# Minibinder design review: toxin RelG

The target was the bacterial toxin RelG.

Target sequence: MAWRAELSPRALKQLSKLDKPTARRIIDYLRETASGEDPRSRGKGLTGNLAGLWRYRVGNYRIIASIEDDELLILAINIDHRSRIYR

Starting binder sequence: MNWREKLRNLSYKAVRNYAEKNVEEEPYDIISLLIILLHYGKDAEESIKVAKETLEFIKKNVKIDKDLEDSIKDLEKEIKEKEKEYEASQ

Predicted starting complex, target first:
């Protein structure tokens, strides 16, 4: 069974506001992560009772994902820029 | 348990504990987590309170450069939007 990557409605809206090359980099990263054997082989887990959230980095962007083992799903739920300048 | 239910049950104590342990090294992860709490937490009033308190904790413990200032502004915008939503629902 292969993993798949999807974006929540919020994350999709955030992605739609980025320039096309940047959005492509983020999408490609998520697809590459899903094509691997273990979605947790990259990024960092948020610890404790934080709903099993995982954080990936793509350039200056942080992607918070919920990893859904029962559905083999990496769900991006938030995309933030460390230095946010949309001009 | 689906992902929305997991996020609704995100413990405010766990968010505060995570911030205390990670503020110096990962202030941006904390900000992202607070934005998620504001959007998905089950108790809007408490989510707003925790976001404001944790933001002040960040400001007290981290030198604010331009990059962090921008992220803080994003969080402040999210807090204001959540406050308006909460007030409208009362």
């Amino acid at each position: 069974m292969a993993w798949r990557a999807e974006l929540s409605p919020r994350a999709l809206k955030q992605l739609s506001k980025l320039d096309k090359p940047t959005a492509r980099r983020i999408i490609d990263y998520l697809r590459e992560t899903a094509s691997g054997e273990d979605p947790r082989s990259r990024g960092k887990g948020l610890t404790g009772n934080l709903a099993g959230l995982w954080r990936y980095r793509v350039g200056n962007y942080r992607i918070i994902a919920s990893i859904e083992d029962d559905e083999l799903l990496i769900l991006a739920i938030n995309i933030d820029h460390r230095s946010r300048i949309y001009r | 348990m689906n992902w929305r239910e997991k996020l609704r049950n995100l413990s405010y104590k766990a968010v505060r504990n995570y911030a205390e342990k990670n503020v110096e090294e990962e202030p941006y992860d904390i900000i992202s987590l607070l934005i998620i709490l504001l959007h998905y937490g089950k108790d809007a009033e408490e989510s707003i309170k925790v976001a404001k308190e944790t933001l002040e904790f960040i400001k007290k413990n981290v030198k604010i450069d331009k990059d962090l200032e921008d992220s803080i502004k994003d969080l402040e915008k999210e807090i204001k939007e959540k406050e308006k939503e909460y007030e409208a629902s009362q």

All structures and outcomes below were computed by a structure prediction model, not measured, and real binding may differ.

## 1. S71Y

Predicted affinity fell sharply with S71Y. In the starting design, Ser71 in binder helix 5 only grazed the target's His81 and Arg82. The mutant could not be placed reliably on the target, so it offered no contacts to compare, though a tyrosine ring may have been too large for the space. The starting sequence remained the working design.

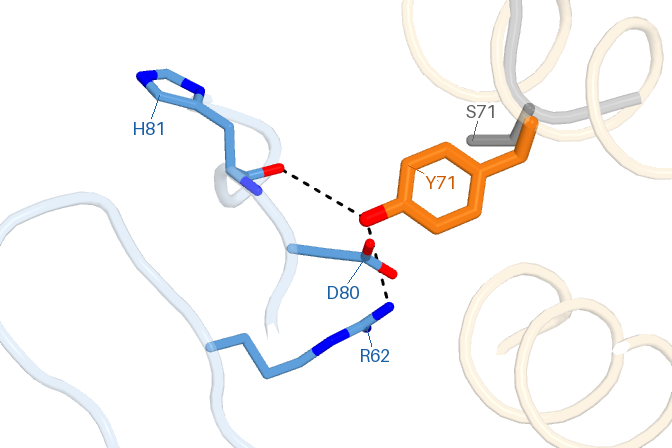
S71Y near target Arg62, Asp80 and His81, with the old binder laid onto the new pose, the old side chain in gray, the new one in orange and target residues in blue. Here and below, any dashes link polar atoms that lie close in one sampled model; the text counts only contacts that most of the models share.

## 2. L7A and Y28R

Together, L7A and Y28R had a negative predicted effect and were dropped. Leu7 in binder helix 1 had rested against the target's Leu53 and Ile77, whereas the shorter alanine made no lasting contact. Tyr28 in binder helix 3 had lain against target Arg62 and Arg82. Arginine kept that packing and added a salt bridge to target Asp80 and a hydrogen bond to the backbone of target Asn60, but it also put a positive charge beside those arginines. Lost hydrophobic contact, charge repulsion or both could have outweighed the new bonds.

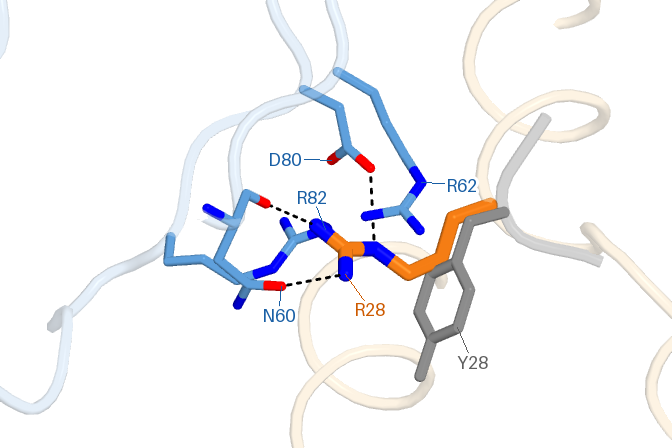
Y28R with target Asn60, Arg62, Asp80 and Arg82.

## 3. D29E and D74N

Predicted affinity rose with D29E and D74N, and this mutant became the working design. In binder helix 3, Glu29 kept the salt bridges that aspartate had made to target Arg55 and Arg62, and now packed against Arg62 as well as Arg55. In helix 5, the neutral Asn74 gave up a salt bridge to target Arg84 and only brushed target Arg10.

Nearby, binder Leu33 reached target Leu46 and binder Ser32 gained a hydrogen bond to target Asn78, while binder Glu26 lost its salt bridges to target Arg55 and Arg57. These mixed changes did not clearly explain the gain, and neither replacement could be credited alone.

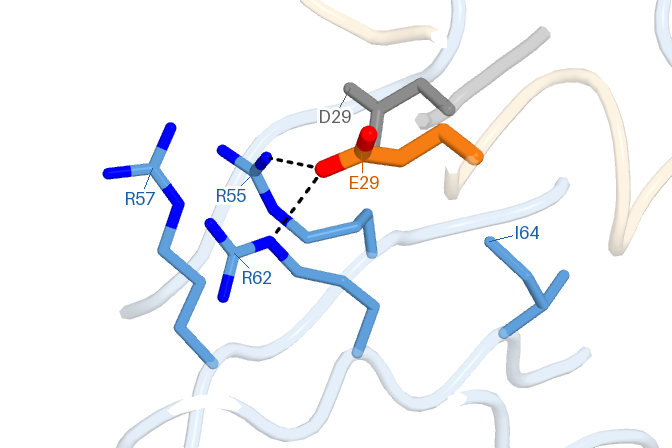
D29E with target Arg55, Arg57, Arg62 and Ile64.

## 4. Y40Q

The predicted effect of Y40Q was strongly negative, so the tyrosine stayed. Tyr40 in binder helix 3 had made only glancing contact with target Ser8 and Arg10, yet with glutamine the model found no dependable binding arrangement. Such light contact did not account for so large a loss. The ring may have supported the binder's own fold or covered the edge of the interface.

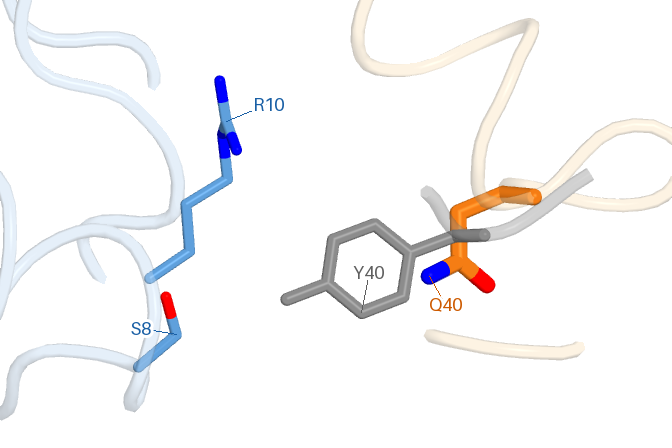
Y40Q with target Ser8 and Arg10.

## 5. L7M and Y18Q

Combining L7M with Y18Q brought a steep fall in predicted affinity, and neither was kept. Binder Met7 met the same target residues as leucine had, Leu53 and Ile77. In binder helix 2, Tyr18 had covered target Leu46, Thr47 and Leu50, which glutamine hardly reached. Removing a broad ring from this largely hydrophobic patch was the likelier cause, although the replacements were not tested separately.

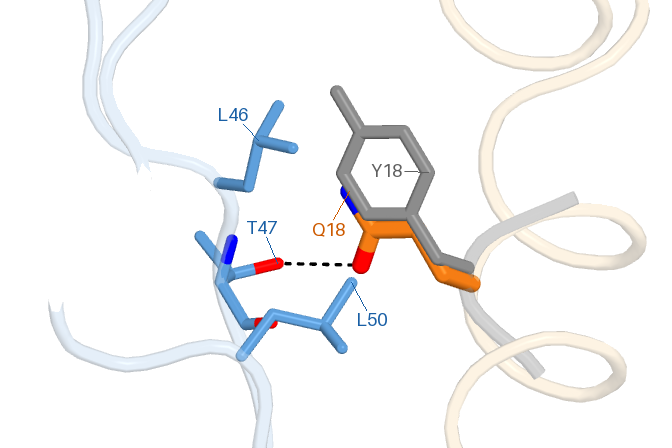
Y18Q with target Leu46, Thr47 and Leu50.

## 6. N17D and S71A

N17D and S71A left predicted affinity essentially unchanged, and the working design stood. Position 17 in binder helix 2 had no persistent target contact as either asparagine or aspartate. Binder Ser71 had been hydrogen-bonded to target Asp80 in the working design, and alanine removed that bond. Meanwhile, binder Ala14 settled against target Asn49 and binder Tyr28 against target Arg62. The serine's bond appeared either dispensable or offset by the other changes.

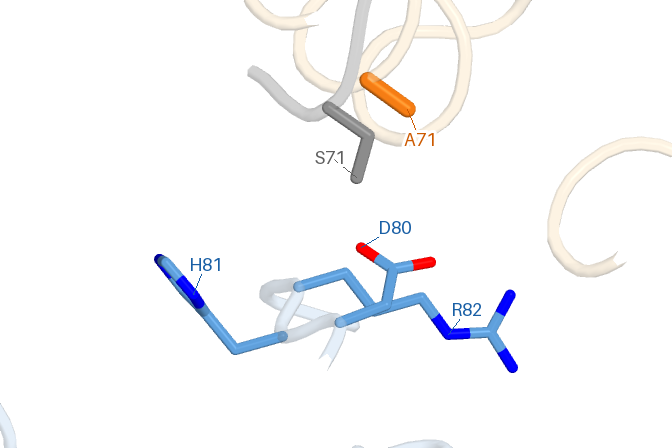
S71A with target Asp80, His81 and Arg82.

## 7. A14I

With A14I, predicted affinity fell by a wide margin, and the mutant was set aside. Ala14 in binder helix 2 had sat just within reach of target Asn49 and Leu50. Isoleucine pressed directly on Leu50, but the binder's Leu10 and Tyr18 both lost their packing against that residue. The branched side chain probably acted as a wedge, holding its neighbors away from the target.

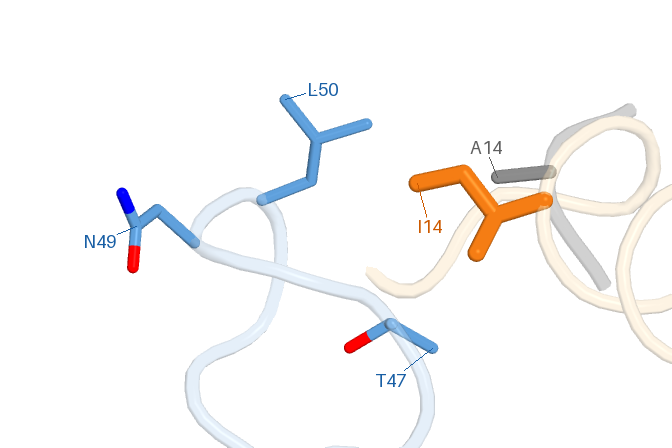
A14I with target Thr47, Asn49 and Leu50.

## 8. M1S and E29D

The pair M1S and E29D had a positive predicted effect, and both entered the working design. At the binder's N-terminus, methionine had scarcely met target Glu68. Ser1 lay against target Glu68 and Glu71, forming a hydrogen bond to the former and, through its backbone, to the latter. A small polar residue plausibly suited this acidic patch better.

E29D restored the starting aspartate, which kept the salt bridges to target Arg55 and Arg62. Binder Glu26 regained its bridge to target Arg55, and binder Ser32 exchanged a hydrogen bond to target Asn78 for one to Asp80. The new terminal contacts offered a reasonable explanation for the gain, but M1S was not tested alone.

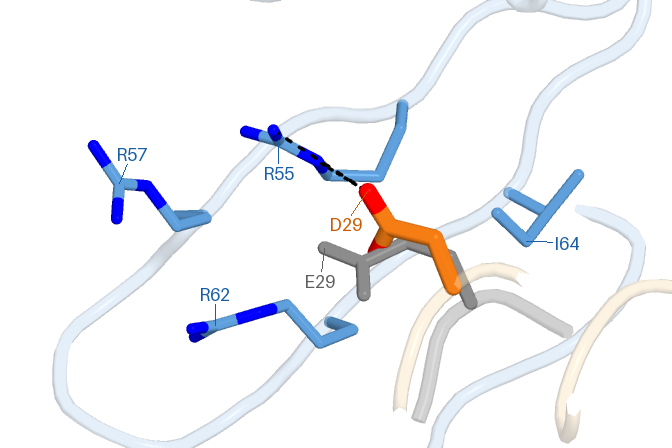
E29D with target Arg55, Arg57, Arg62 and Ile64.

## 9. E26R

The charge reversal E26R made predicted affinity fall steeply and was discarded. Glu26, in the binder loop before helix 3, had formed a salt bridge with target Arg55. Arginine lost that pairing and lay against the target's positively charged Lys44, while binder Leu10 slipped off target Leu50. Trading attraction for repulsion on this basic surface was the probable cause.

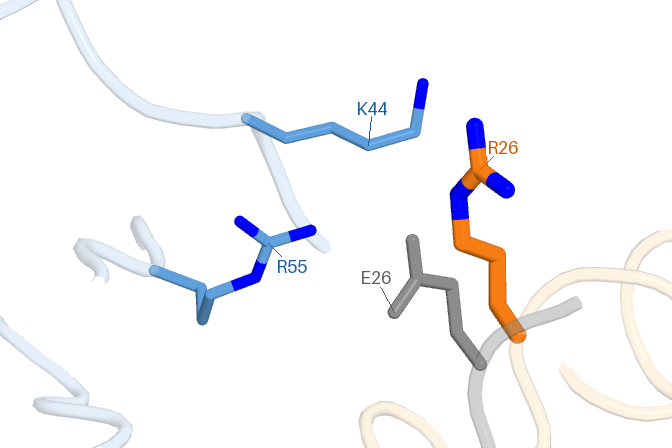
E26R with target Lys44 and Arg55.

## 10. Y18H

Y18H had a negative predicted effect, and the working design retained tyrosine. Binder Tyr18 had spanned target Leu46 and Leu50. Histidine stayed on Leu46 and engaged target Thr47, hydrogen-bonding to its side chain and backbone, but no longer covered Leu50. As with the earlier glutamine mutant, the result suggested that hydrophobic coverage mattered here, and the added polar bonds apparently could not replace it.

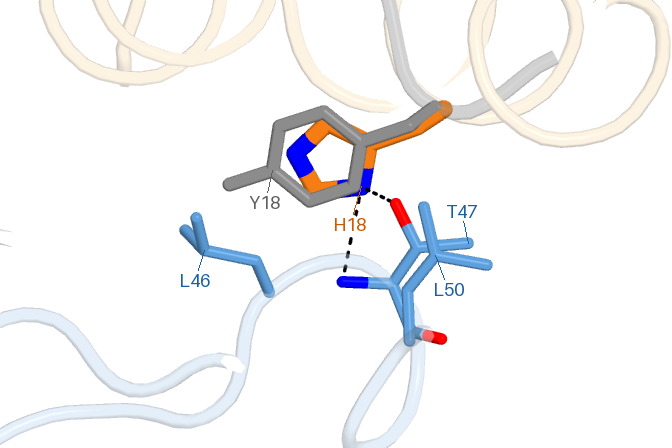
Y18H with target Leu46, Thr47 and Leu50.

## 11. I35V

Predicted affinity held about level with I35V, which was not carried forward. Ile35 in binder helix 3 had only skimmed target Arg10, Asn78 and Asp80, and valine stayed in similarly faint contact with Arg10 and Asn78. Neither hydrophobic side chain seemed to contribute much among these polar residues.

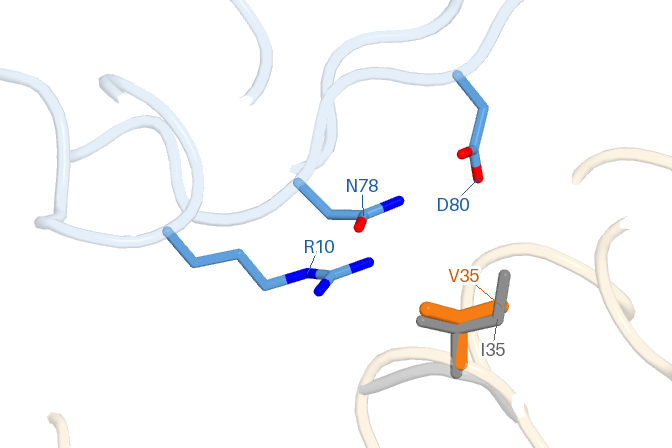
I35V with target Arg10, Asn78 and Asp80.

## 12. D29L

A large fall in predicted affinity followed D29L, so aspartate was retained. Leucine at binder position 29 fitted against target Leu46, Arg55 and Ile64 but could not form aspartate's salt bridges to target Arg55 and Arg62. Packing was also lost elsewhere, including that of binder Leu7 on target Leu53 and binder Ser32 on target Ile64. Since both aspartate and glutamate had served in working designs, the negative charge appeared to be what this position needed.

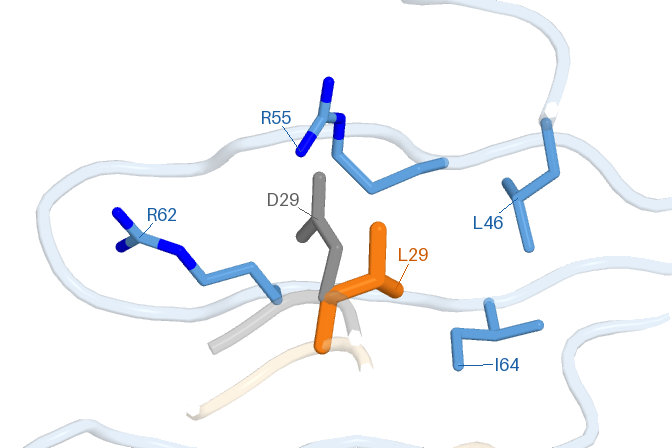
D29L with target Leu46, Arg55, Arg62 and Ile64.

## 13. A14L

Predicted affinity fell with A14L, and the working design was unchanged. Binder Ala14 had been tucked against target Asn49. Leucine lost that contact and only grazed target Leu50, from which binder Leu33 also pulled away. The penalty was milder than isoleucine's had been, but both results pointed to limited room at this position.

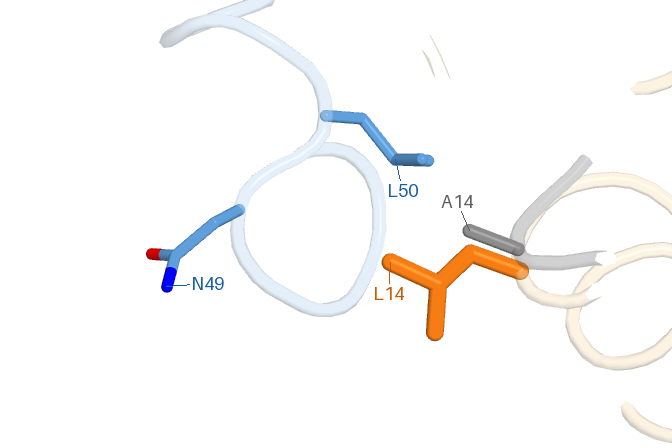
A14L with target Asn49 and Leu50.

## 14. S32A and H39L

For S32A with H39L, both in binder helix 3, the predicted effect was negative, and neither was adopted. Binder Ala32 still touched target Ile64 but lacked the serine's hydrogen bond to target Asp80. Likewise, binder Leu39 remained against target Arg10 without the histidine's hydrogen bond. At least one of these polar interactions probably mattered, though the paired replacements could not show which.

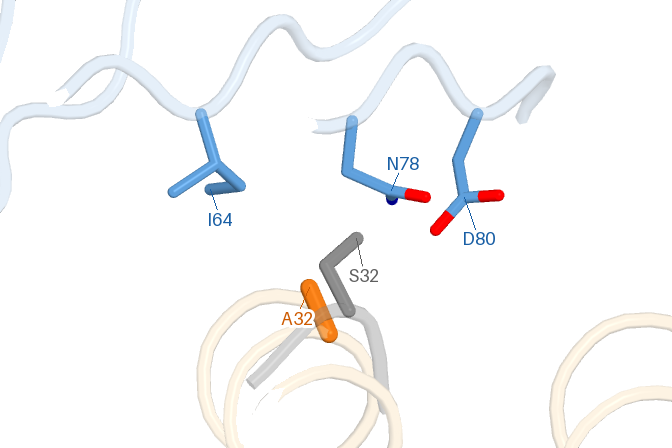
S32A with target Ile64, Asn78 and Asp80.

## 15. I35K

With I35K, predicted affinity rose, and the mutant became the working design. Where binder Ile35 had made only marginal contact, lysine lay along target Asp80 and formed a salt bridge with it. Binder Tyr40 also closed onto target Arg10 and Ile77, while binder Trp3 left Ile77. Given that valine had made little difference, the gain likely came from placing a complementary charge within reach of the target's aspartate.

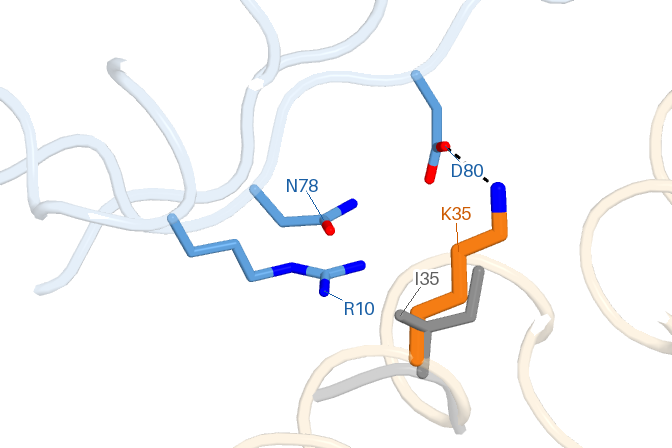
I35K with target Arg10, Asn78 and Asp80.

## 16. E26D and I36S

E26D and I36S together had a strongly negative predicted effect and were rejected. Binder Glu26 had paired with target Lys44 and Arg55, and the shorter aspartate paired with target Arg57 and Arg62 instead. Ile36 in binder helix 3 had nestled against target Ile64, Ile77 and Asn78, whereas serine only brushed Ile64 and Asn78. Because position 26 still made salt bridges, the loss of hydrophobic bulk at position 36 was the more plausible cause, though it was not isolated.

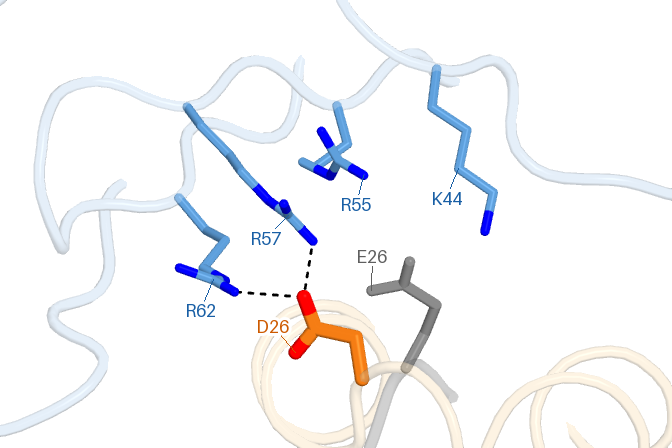
E26D with target Lys44, Arg55, Arg57 and Arg62.

## The final design and what RelG wants from a binder

Mutant 15 ranked best overall, with predicted affinity far above that of the starting design and a confidently modelled interface. It differed from the start by M1S, I35K and D74N, position 29 having returned to aspartate.

Final binder sequence: SNWREKLRNLSYKAVRNYAEKNVEEEPYDIISLLKILLHYGKDAEESIKVAKETLEFIKKNVKIDKDLEDSIKNLEKEIKEKEKEYEASQ

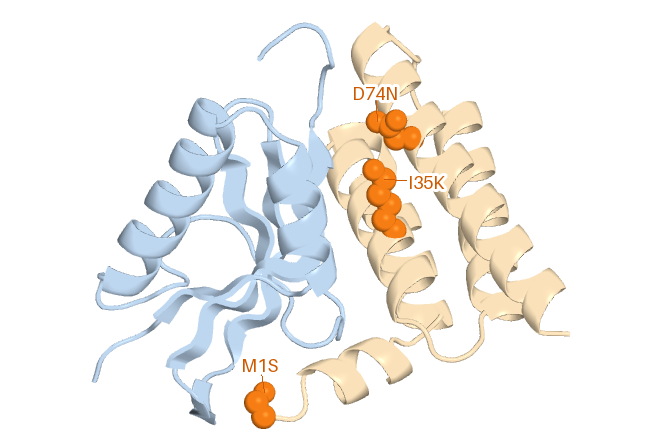
The whole final complex, with the target in pale blue, the binder in pale orange and the side chains that differ from the start as orange spheres.

The predictions favored a binder that covered the target's hydrophobic surface with large nonpolar or aromatic side chains. Binder Leu7 and Ile36 lay across the strand residues Leu53, Ile64 and Ile77 of the target, while binder Leu10, Tyr18 and Leu33 gathered around target Leu50. Tyrosine was also preferred to glutamine at binder position 40.

Around that surface, the predictions favored matching each local charge. Acidic residues at binder positions 26 and 29 faced target Lys44, Arg55 and Arg62, and lysine at position 35 faced target Asp80. Hydrogen bonding from binder Ser1, Ser32 and His39, to target Glu68, Asp80 and Arg10 respectively, also appeared useful, although that evidence came from paired replacements.

The predictions disfavored bulky side chains at binder positions 14 and 71, a positive charge at 26, loss of the negative charge at 29 and a smaller polar residue at 18. With less certainty, they also argued against shrinking binder Leu7 or Ile36, or placing arginine at position 28 beside the target's own arginines.